# Designing a minibinder against a Dokdonella repeat protein

The site on this putative repeat protein (TIGR01451 family) from Dokdonella poses a mixed chemical problem. An arginine-rich strand offers charges and backbone groups that need polar partners, while the neighboring sheet intersperses hydrophobic side chains with threonine, histidine and aspartate. A binder has to displace water from both surfaces and compensate for the hydrogen bonds lost.

Target sequence: MERIDRFRRGATGALLLASLVAARLAAAGTPAALTITIDDARDFARLGGFLDYTVTLANAGGVDATGVVLANAFPPQLDPAYTTWVCLPSGVGATCTESGSGPLEDANLSIPVGNSLTWLVHAPVRVDATGESVDNAVSATWNSTTVNALDSDALVIFREGFDTPYGDGS

Starting binder, 84 residues: DMIIISDDELITSAEEAKELLREVLEEVEGRSFVVIFTSPAELADEVRRALEEVIEESGIEVKMLKPVSHNGYVTFYIVREAPQ

The predicted pose of the binder on its target:
Amino acid sequence: MERIDRFRRGATGALLLASLVAARLAAAGTPAALTITIDDARDFARLGGFLDYTVTLANAGGVDATGVVLANAFPPQLDPAYTTWVCLPSGVGATCTESGSGPLEDANLSIPVGNSLTWLVHAPVRVDATGESVDNAVSATWNSTTVNALDSDALVIFREGFDTPYGDGS
Amino acid sequence: DMIIISDDELITSAEEAKELLREVLEEVEGRSFVVIFTSPAELADEVRRALEEVIEESGIEVKMLKPVSHNGYVTFYIVREAPQ
Repeated sequence: MERIDRFRRGATGALLLASLVAARLAAAGTPAALTITIDDARDFARLGGFLDYTVTLANAGGVDATGVVLANAFPPQLDPAYTTWVCLPSGVGATCTESGSGPLEDANLSIPVGNSLTWLVHAPVRVDATGESVDNAVSATWNSTTVNALDSDALVIFREGFDTPYGDGS
Repeated sequence: DMIIISDDELITSAEEAKELLREVLEEVEGRSFVVIFTSPAELADEVRRALEEVIEESGIEVKMLKPVSHNGYVTFYIVREAPQ
């Protein structure tokens, strides 16, 4: 058994991932109250595999945020029937639903100043998925203002043995 | 810095669950991590007990979140947040 081959590793420190994304989005500032990110540390979505998304919603503003709503435009290539998620609050007073199944969604979130909420979404890619990419979009709405983030993975169609010249079993 | 460790394959026995978690716990060396394992629901009770046994043996302060059931499967999340 190839133990290392069975594990996938991603750096999920929101600060670390934000640093990599900030090379494309600009340095963190404080003008917006809430910021949201989504990333799965991959460029590709493989049929029949899993994607592990990290969604981070952080309050970099000057007031505590309450009544926040999180929504996820769940991509059709992912199977919601086998999707699970958990929420990990950071700091004292941040609140969310601890876990769920199906497309990521929550409401009545509380995110005090300087705190964040992190969701880990474990989602299978359908074996019959089609299209060029898996586009997973999340949004958070607070006081009628919405922030959005998008992660895109190229959809790759691998058959077992496809990378061999003709599949030795043909 | 939180490491996410997940498996693309289902856990098919309590023995496999123990072996995989022990391997992960050796590799993380006191870092913050989340380990994500999925098993068929019919094995979930024995897998959960196996994971709890390894957690207890390790002496590492980790939290296993409430398992998440979904369509004949159960997903386990084992979390360690390193103290500041």

All structures and outcomes here are computed predictions, untested by experiment.

The binder's first strand pairs with target R8, G10 and T12, its first helix lies against target F7, and its remaining strands cover the surface around target Y82, T84, V86 and H122. Each variant carries one binder mutation and is compared with the parent, the best design so far.

## 1. I5Y

Binder I5, in the first strand, rests against target F7. Replacing it with tyrosine leaves predicted affinity about the same, and the parent stays. The ring keeps F7 and reaches target R9, while the binder's helix picks up target R3. Added contacts evidently need not add up to an advantage.

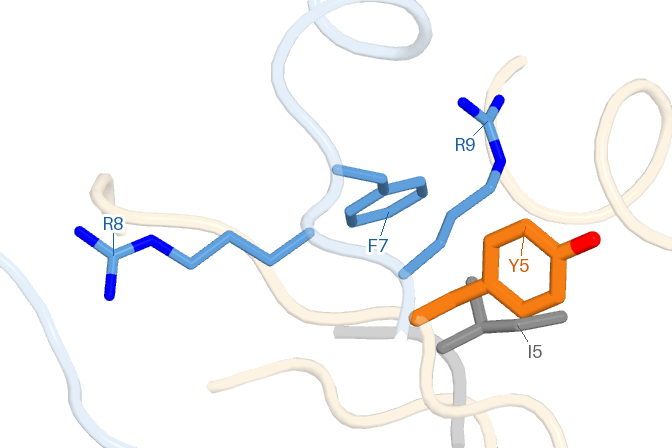
Binder mutation I5Y, with the old side chain gray, the new one orange, and target F7, R8 and R9 blue. Only one of the repeated predictions is pictured each time, with dashes for its possible hydrogen bonds; the text counts only contacts that most of the models share.

## 2. D8E

Binder D8, in the loop after the first strand, forms salt bridges with target R8 and R46. Glutamate keeps the charge and adds a methylene. The variant is predicted to bind worse and is dropped. E8 trades those bridges for one to target R42 and gains a backbone hydrogen bond with target R6. The longer side chain may place its charge less well.

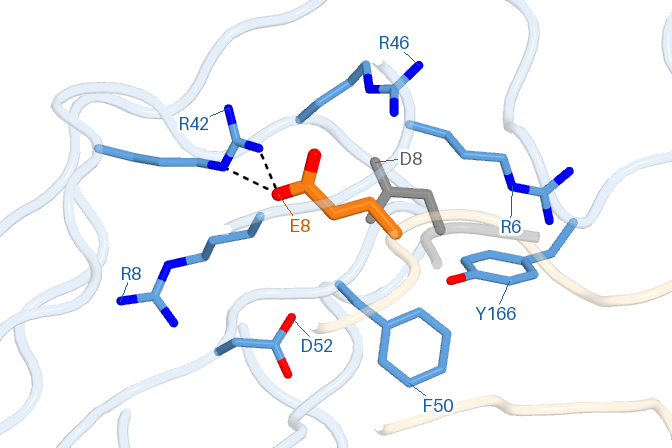
Binder mutation D8E among target R6, R8, R42 and R46.

## 3. H70I

Binder H70, in the third strand, touches target Y82 and S101. With isoleucine here, predicted affinity rises, and this variant becomes the parent. I70 keeps these neighbors and adds target A81; elsewhere, binder D8 gains a salt bridge to target R42. A nonpolar side chain probably suits the alanine methyl and tyrosine ring better than a polar imidazole does.

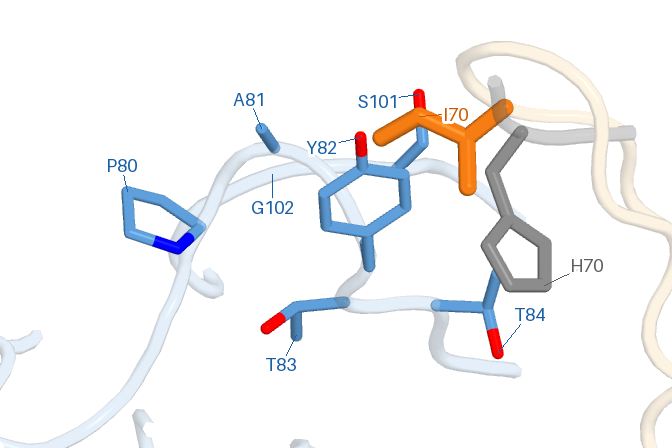
Binder mutation H70I beside target A81, Y82, T84 and S101.

## 4. S6Q

Binder S6, in the first strand, hydrogen-bonds to target D52. Glutamine offers a longer polar side chain. The predicted effect is strongly negative, so serine stays. The variant cannot be placed on the target with confidence, leaving no new contacts to interpret. One possibility is that glutamine is too long for the space beside D52.

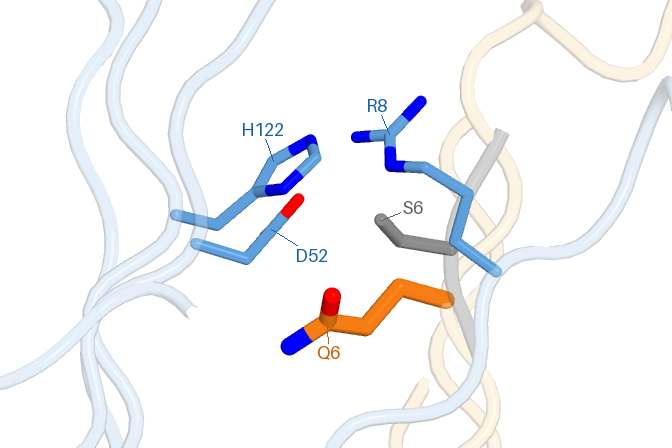
Binder mutation S6Q near target R8, D52 and H122.

## 5. Y77W

Binder Y77, in the fourth strand, hydrogen-bonds to the side chain and backbone of target T84 and lies against target W85 and V86. The tryptophan variant is a better predicted binder and is carried forward. W77 gives up those hydrogen bonds but spreads across target T84, W85, V86, L120 and H122, and binder S6 gains backbone pairing with target R8. Broader packing seems to outweigh the lost hydroxyl.

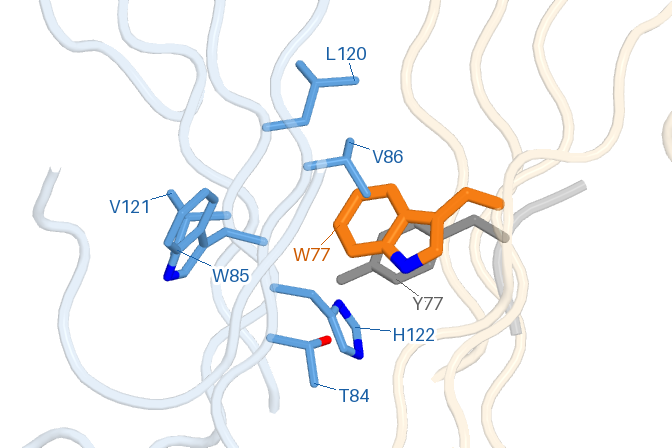
Binder mutation Y77W with target T84, W85, V86, L120 and H122.

## 6. W77N

Binder W77, which spans that patch of sheet, now becomes a small, polar asparagine. Predicted affinity falls sharply, and tryptophan is retained. N77 reaches only target V86, and binder I4 and S6 lose their backbone hydrogen bonds to target G10 and R8. The order of tryptophan, tyrosine and asparagine suggests that a large aromatic surface here helps seat the whole binder.

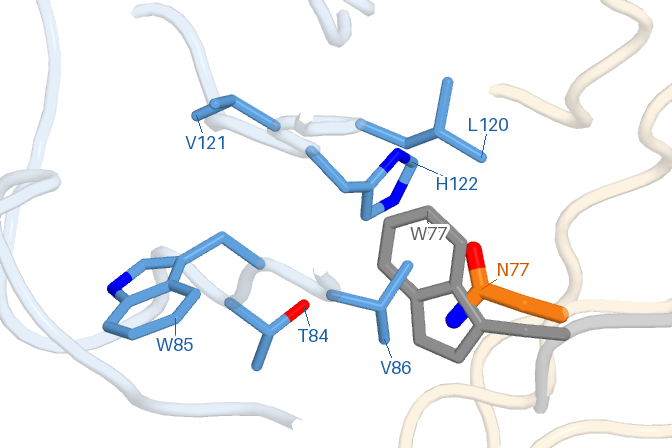
Binder mutation W77N with target T84, W85, V86, L120 and H122.

## 7. I36V

Binder I36, in the second strand, contacts target H122. Trimming it to valine has an essentially neutral predicted effect, so the parent is unchanged. V36 still meets H122 and also touches target D52, while binder T38 gains a hydrogen bond to H122. The extra carbon of isoleucine appears dispensable.

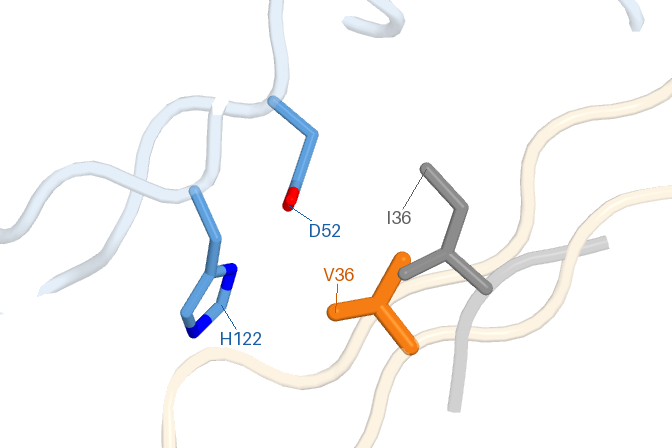
Binder mutation I36V next to target D52 and H122.

## 8. D8T

In the current parent, binder D8 has salt bridges to target R8 and R46 and a backbone hydrogen bond with target R6. Threonine removes the charge. This variant is predicted to bind better and becomes the parent. T8 keeps the backbone pairing, adds a side-chain hydrogen bond to the R6 backbone, and nestles against target R6, F7 and F50. A compact residue with both a hydroxyl and a methyl may fit this partly aromatic corner better than either acid.

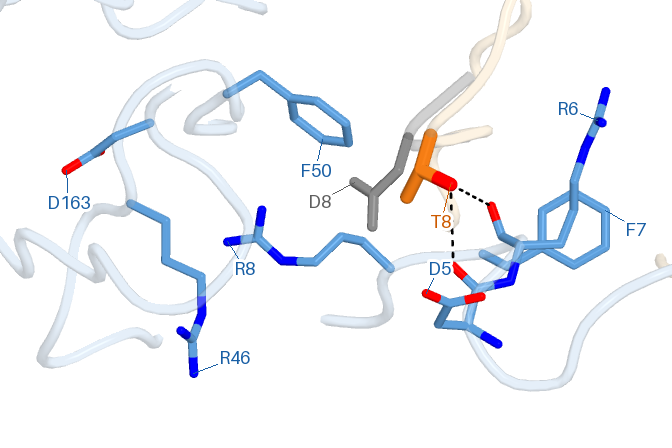
Binder mutation D8T among target R6, F7, R8, R46 and F50.

## 9. I4V

Binder I4 pairs through its backbone with target G10 and leans on target T12. With valine, predicted affinity hardly moves, and isoleucine stays. V4 preserves the pairing but loses T12, while binder S6 and T8 lose contact with target F50. The backbone bond may matter more here than the side chain's reach.

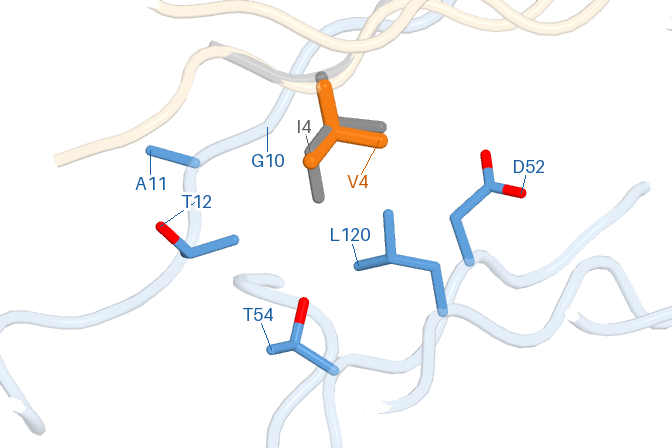
Binder mutation I4V alongside target G10, A11 and T12.

## 10. V68M

Binder V68, in the third strand, sits on target T84. Methionine is longer and unbranched. The result is a much poorer predicted binder, which is discarded. M68 retains T84 and extends to target S99, but neighboring binder T75 loses its hydrogen bond and packing with T84. Methionine may crowd this spot, and it also favors strand geometry less than valine does.

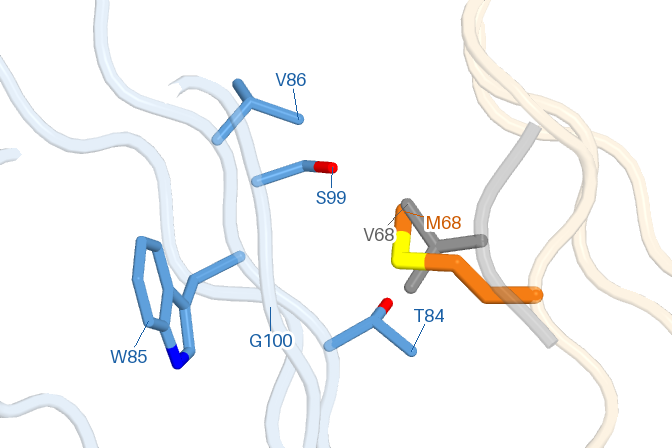
Binder mutation V68M near target T84, V86 and S99.

## 11. E27D

Binder E27, on the first helix, forms a salt bridge with target R9. The aspartate variant is predicted to bind about as well, and the parent stands. D27 makes the same bridge, presumably because the flexible arginine can adjust to a shorter partner.

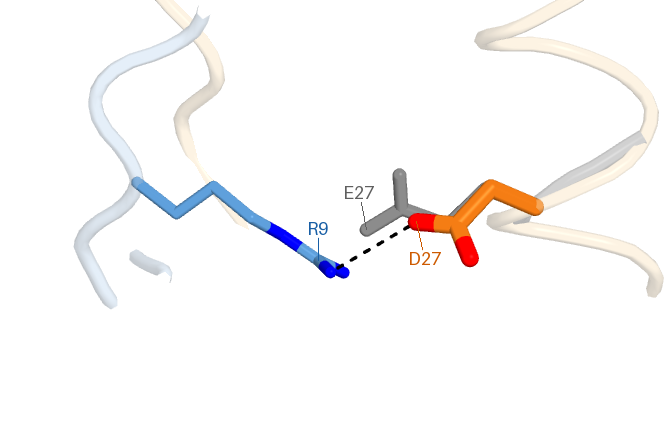
Binder mutation E27D opposite target R9.

## 12. L10M

Binder L10, in a loop, only grazes target R6. Methionine makes no appreciable difference to predicted affinity and is not adopted. M10 hydrogen-bonds to R6 through its backbone, which requires no particular side chain. This position seems peripheral to the interface.

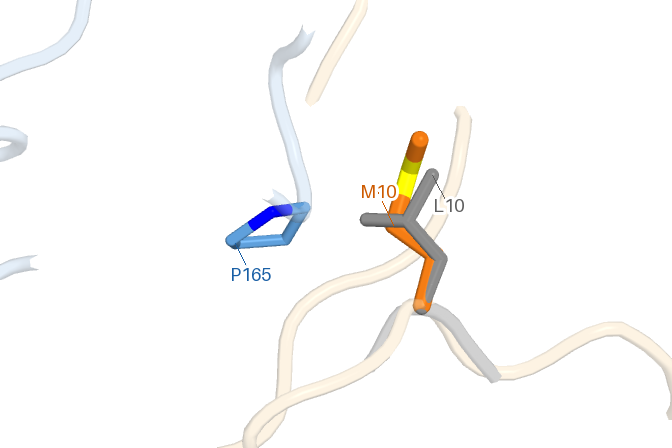
Binder mutation L10M with target P165.

## 13. E9M

Binder E9, in the same loop, lies along target R6 and forms a salt bridge with it. Methionine has a similar length but no charge. Predicted affinity is lower, so glutamate remains. M9 still touches R6, but the bridge is gone, which points to the charge as the useful feature here.

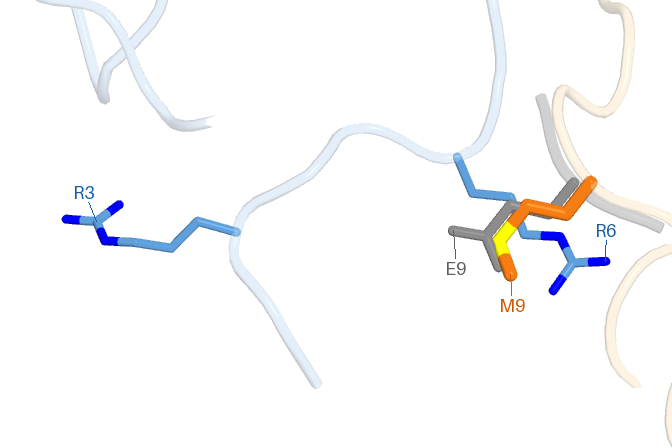
Binder mutation E9M near target R3 and R6.

## 14. S6G

Binder S6 now pairs with the backbone of target R8, touches target F50 and hydrogen-bonds to target D52. Glycine removes its side chain. The variant is predicted to bind far worse and is set aside. G6 makes only glancing contact with target F50, D52 and H122, and strand pairing is also lost at binder M2 and I4. Together with S6Q, this suggests a need for a small polar side chain; glycine's flexibility may further loosen the strand.

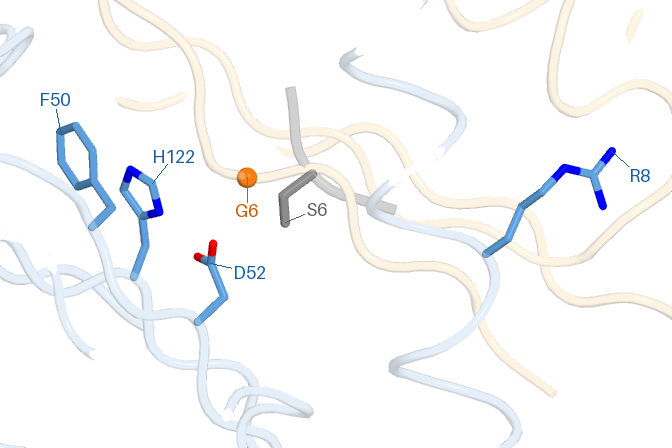
Binder mutation S6G with target R8, F50, D52 and H122.

## 15. T8I

Binder T8 hydrogen-bonds to the backbone of target R6 and touches target R6, F7 and F50. Isoleucine keeps the branching but replaces the hydroxyl with an ethyl group. Predicted affinity falls steeply, and threonine is kept. I8 finds no stable contact, the binder shifts on the target, and binder M2 and I4 lose their strand pairing. Threonine's advantage over the acids therefore probably rests on its hydroxyl and compact shape, rather than on hydrophobicity alone.

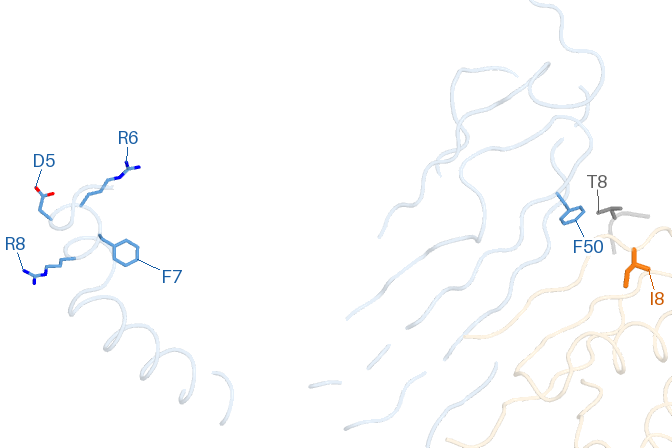
Binder mutation T8I near target R6, F7, R8 and F50.

## The final design and what the target favors

The best design carries H70I, Y77W and D8T. It is a far better predicted binder than the starting design, and its interface is modelled with confidence.

Final sequence: DMIIISDTELITSAEEAKELLREVLEEVEGRSFVVIFTSPAELADEVRRALEEVIEESGIEVKMLKPVSINGYVTFWIVREAPQ

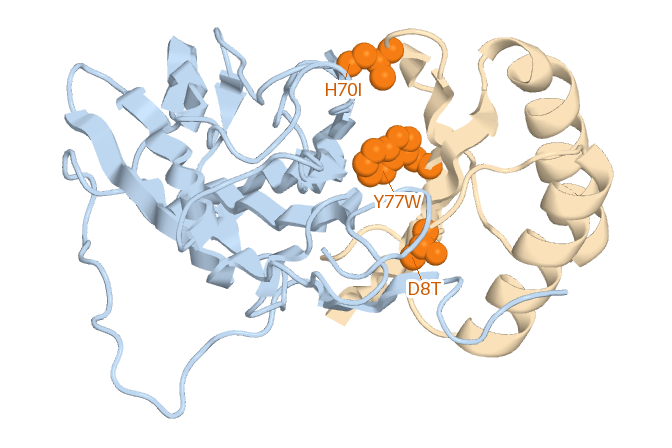
The final complex, with the target pale blue, the binder pale orange, and the side chains changed by D8T, H70I and Y77W as orange spheres.

Along the arginine-rich strand, the predictions favor backbone pairing of binder positions 2, 4, 6 and 8 with target T12, G10, R8 and R6. Small hydroxyl-bearing residues do best at positions 6 and 8: serine facing target D52, and threonine bonding to the target R6 backbone. An acid is favored at binder position 9, beside the R6 side chain. Binder I5, L20, V24 and F37 surround target F7, although only position 5 among them is varied here.

Across the sheet, the predictions favor a broad aromatic side chain at binder position 77, over target V86, L120 and H122. They also favor a branched nonpolar residue at 70, against target A81 and Y82, and a compact valine at 68, sharing target T84 with binder T75.

The changes to avoid in the binder are glutamine or glycine at 6, glutamate or isoleucine at 8, loss of charge at 9, a long side chain at 68, and a small polar one at 77. The substitutions tried at binder positions 4, 5, 10, 27 and 36 are tolerated but bring no predicted gain.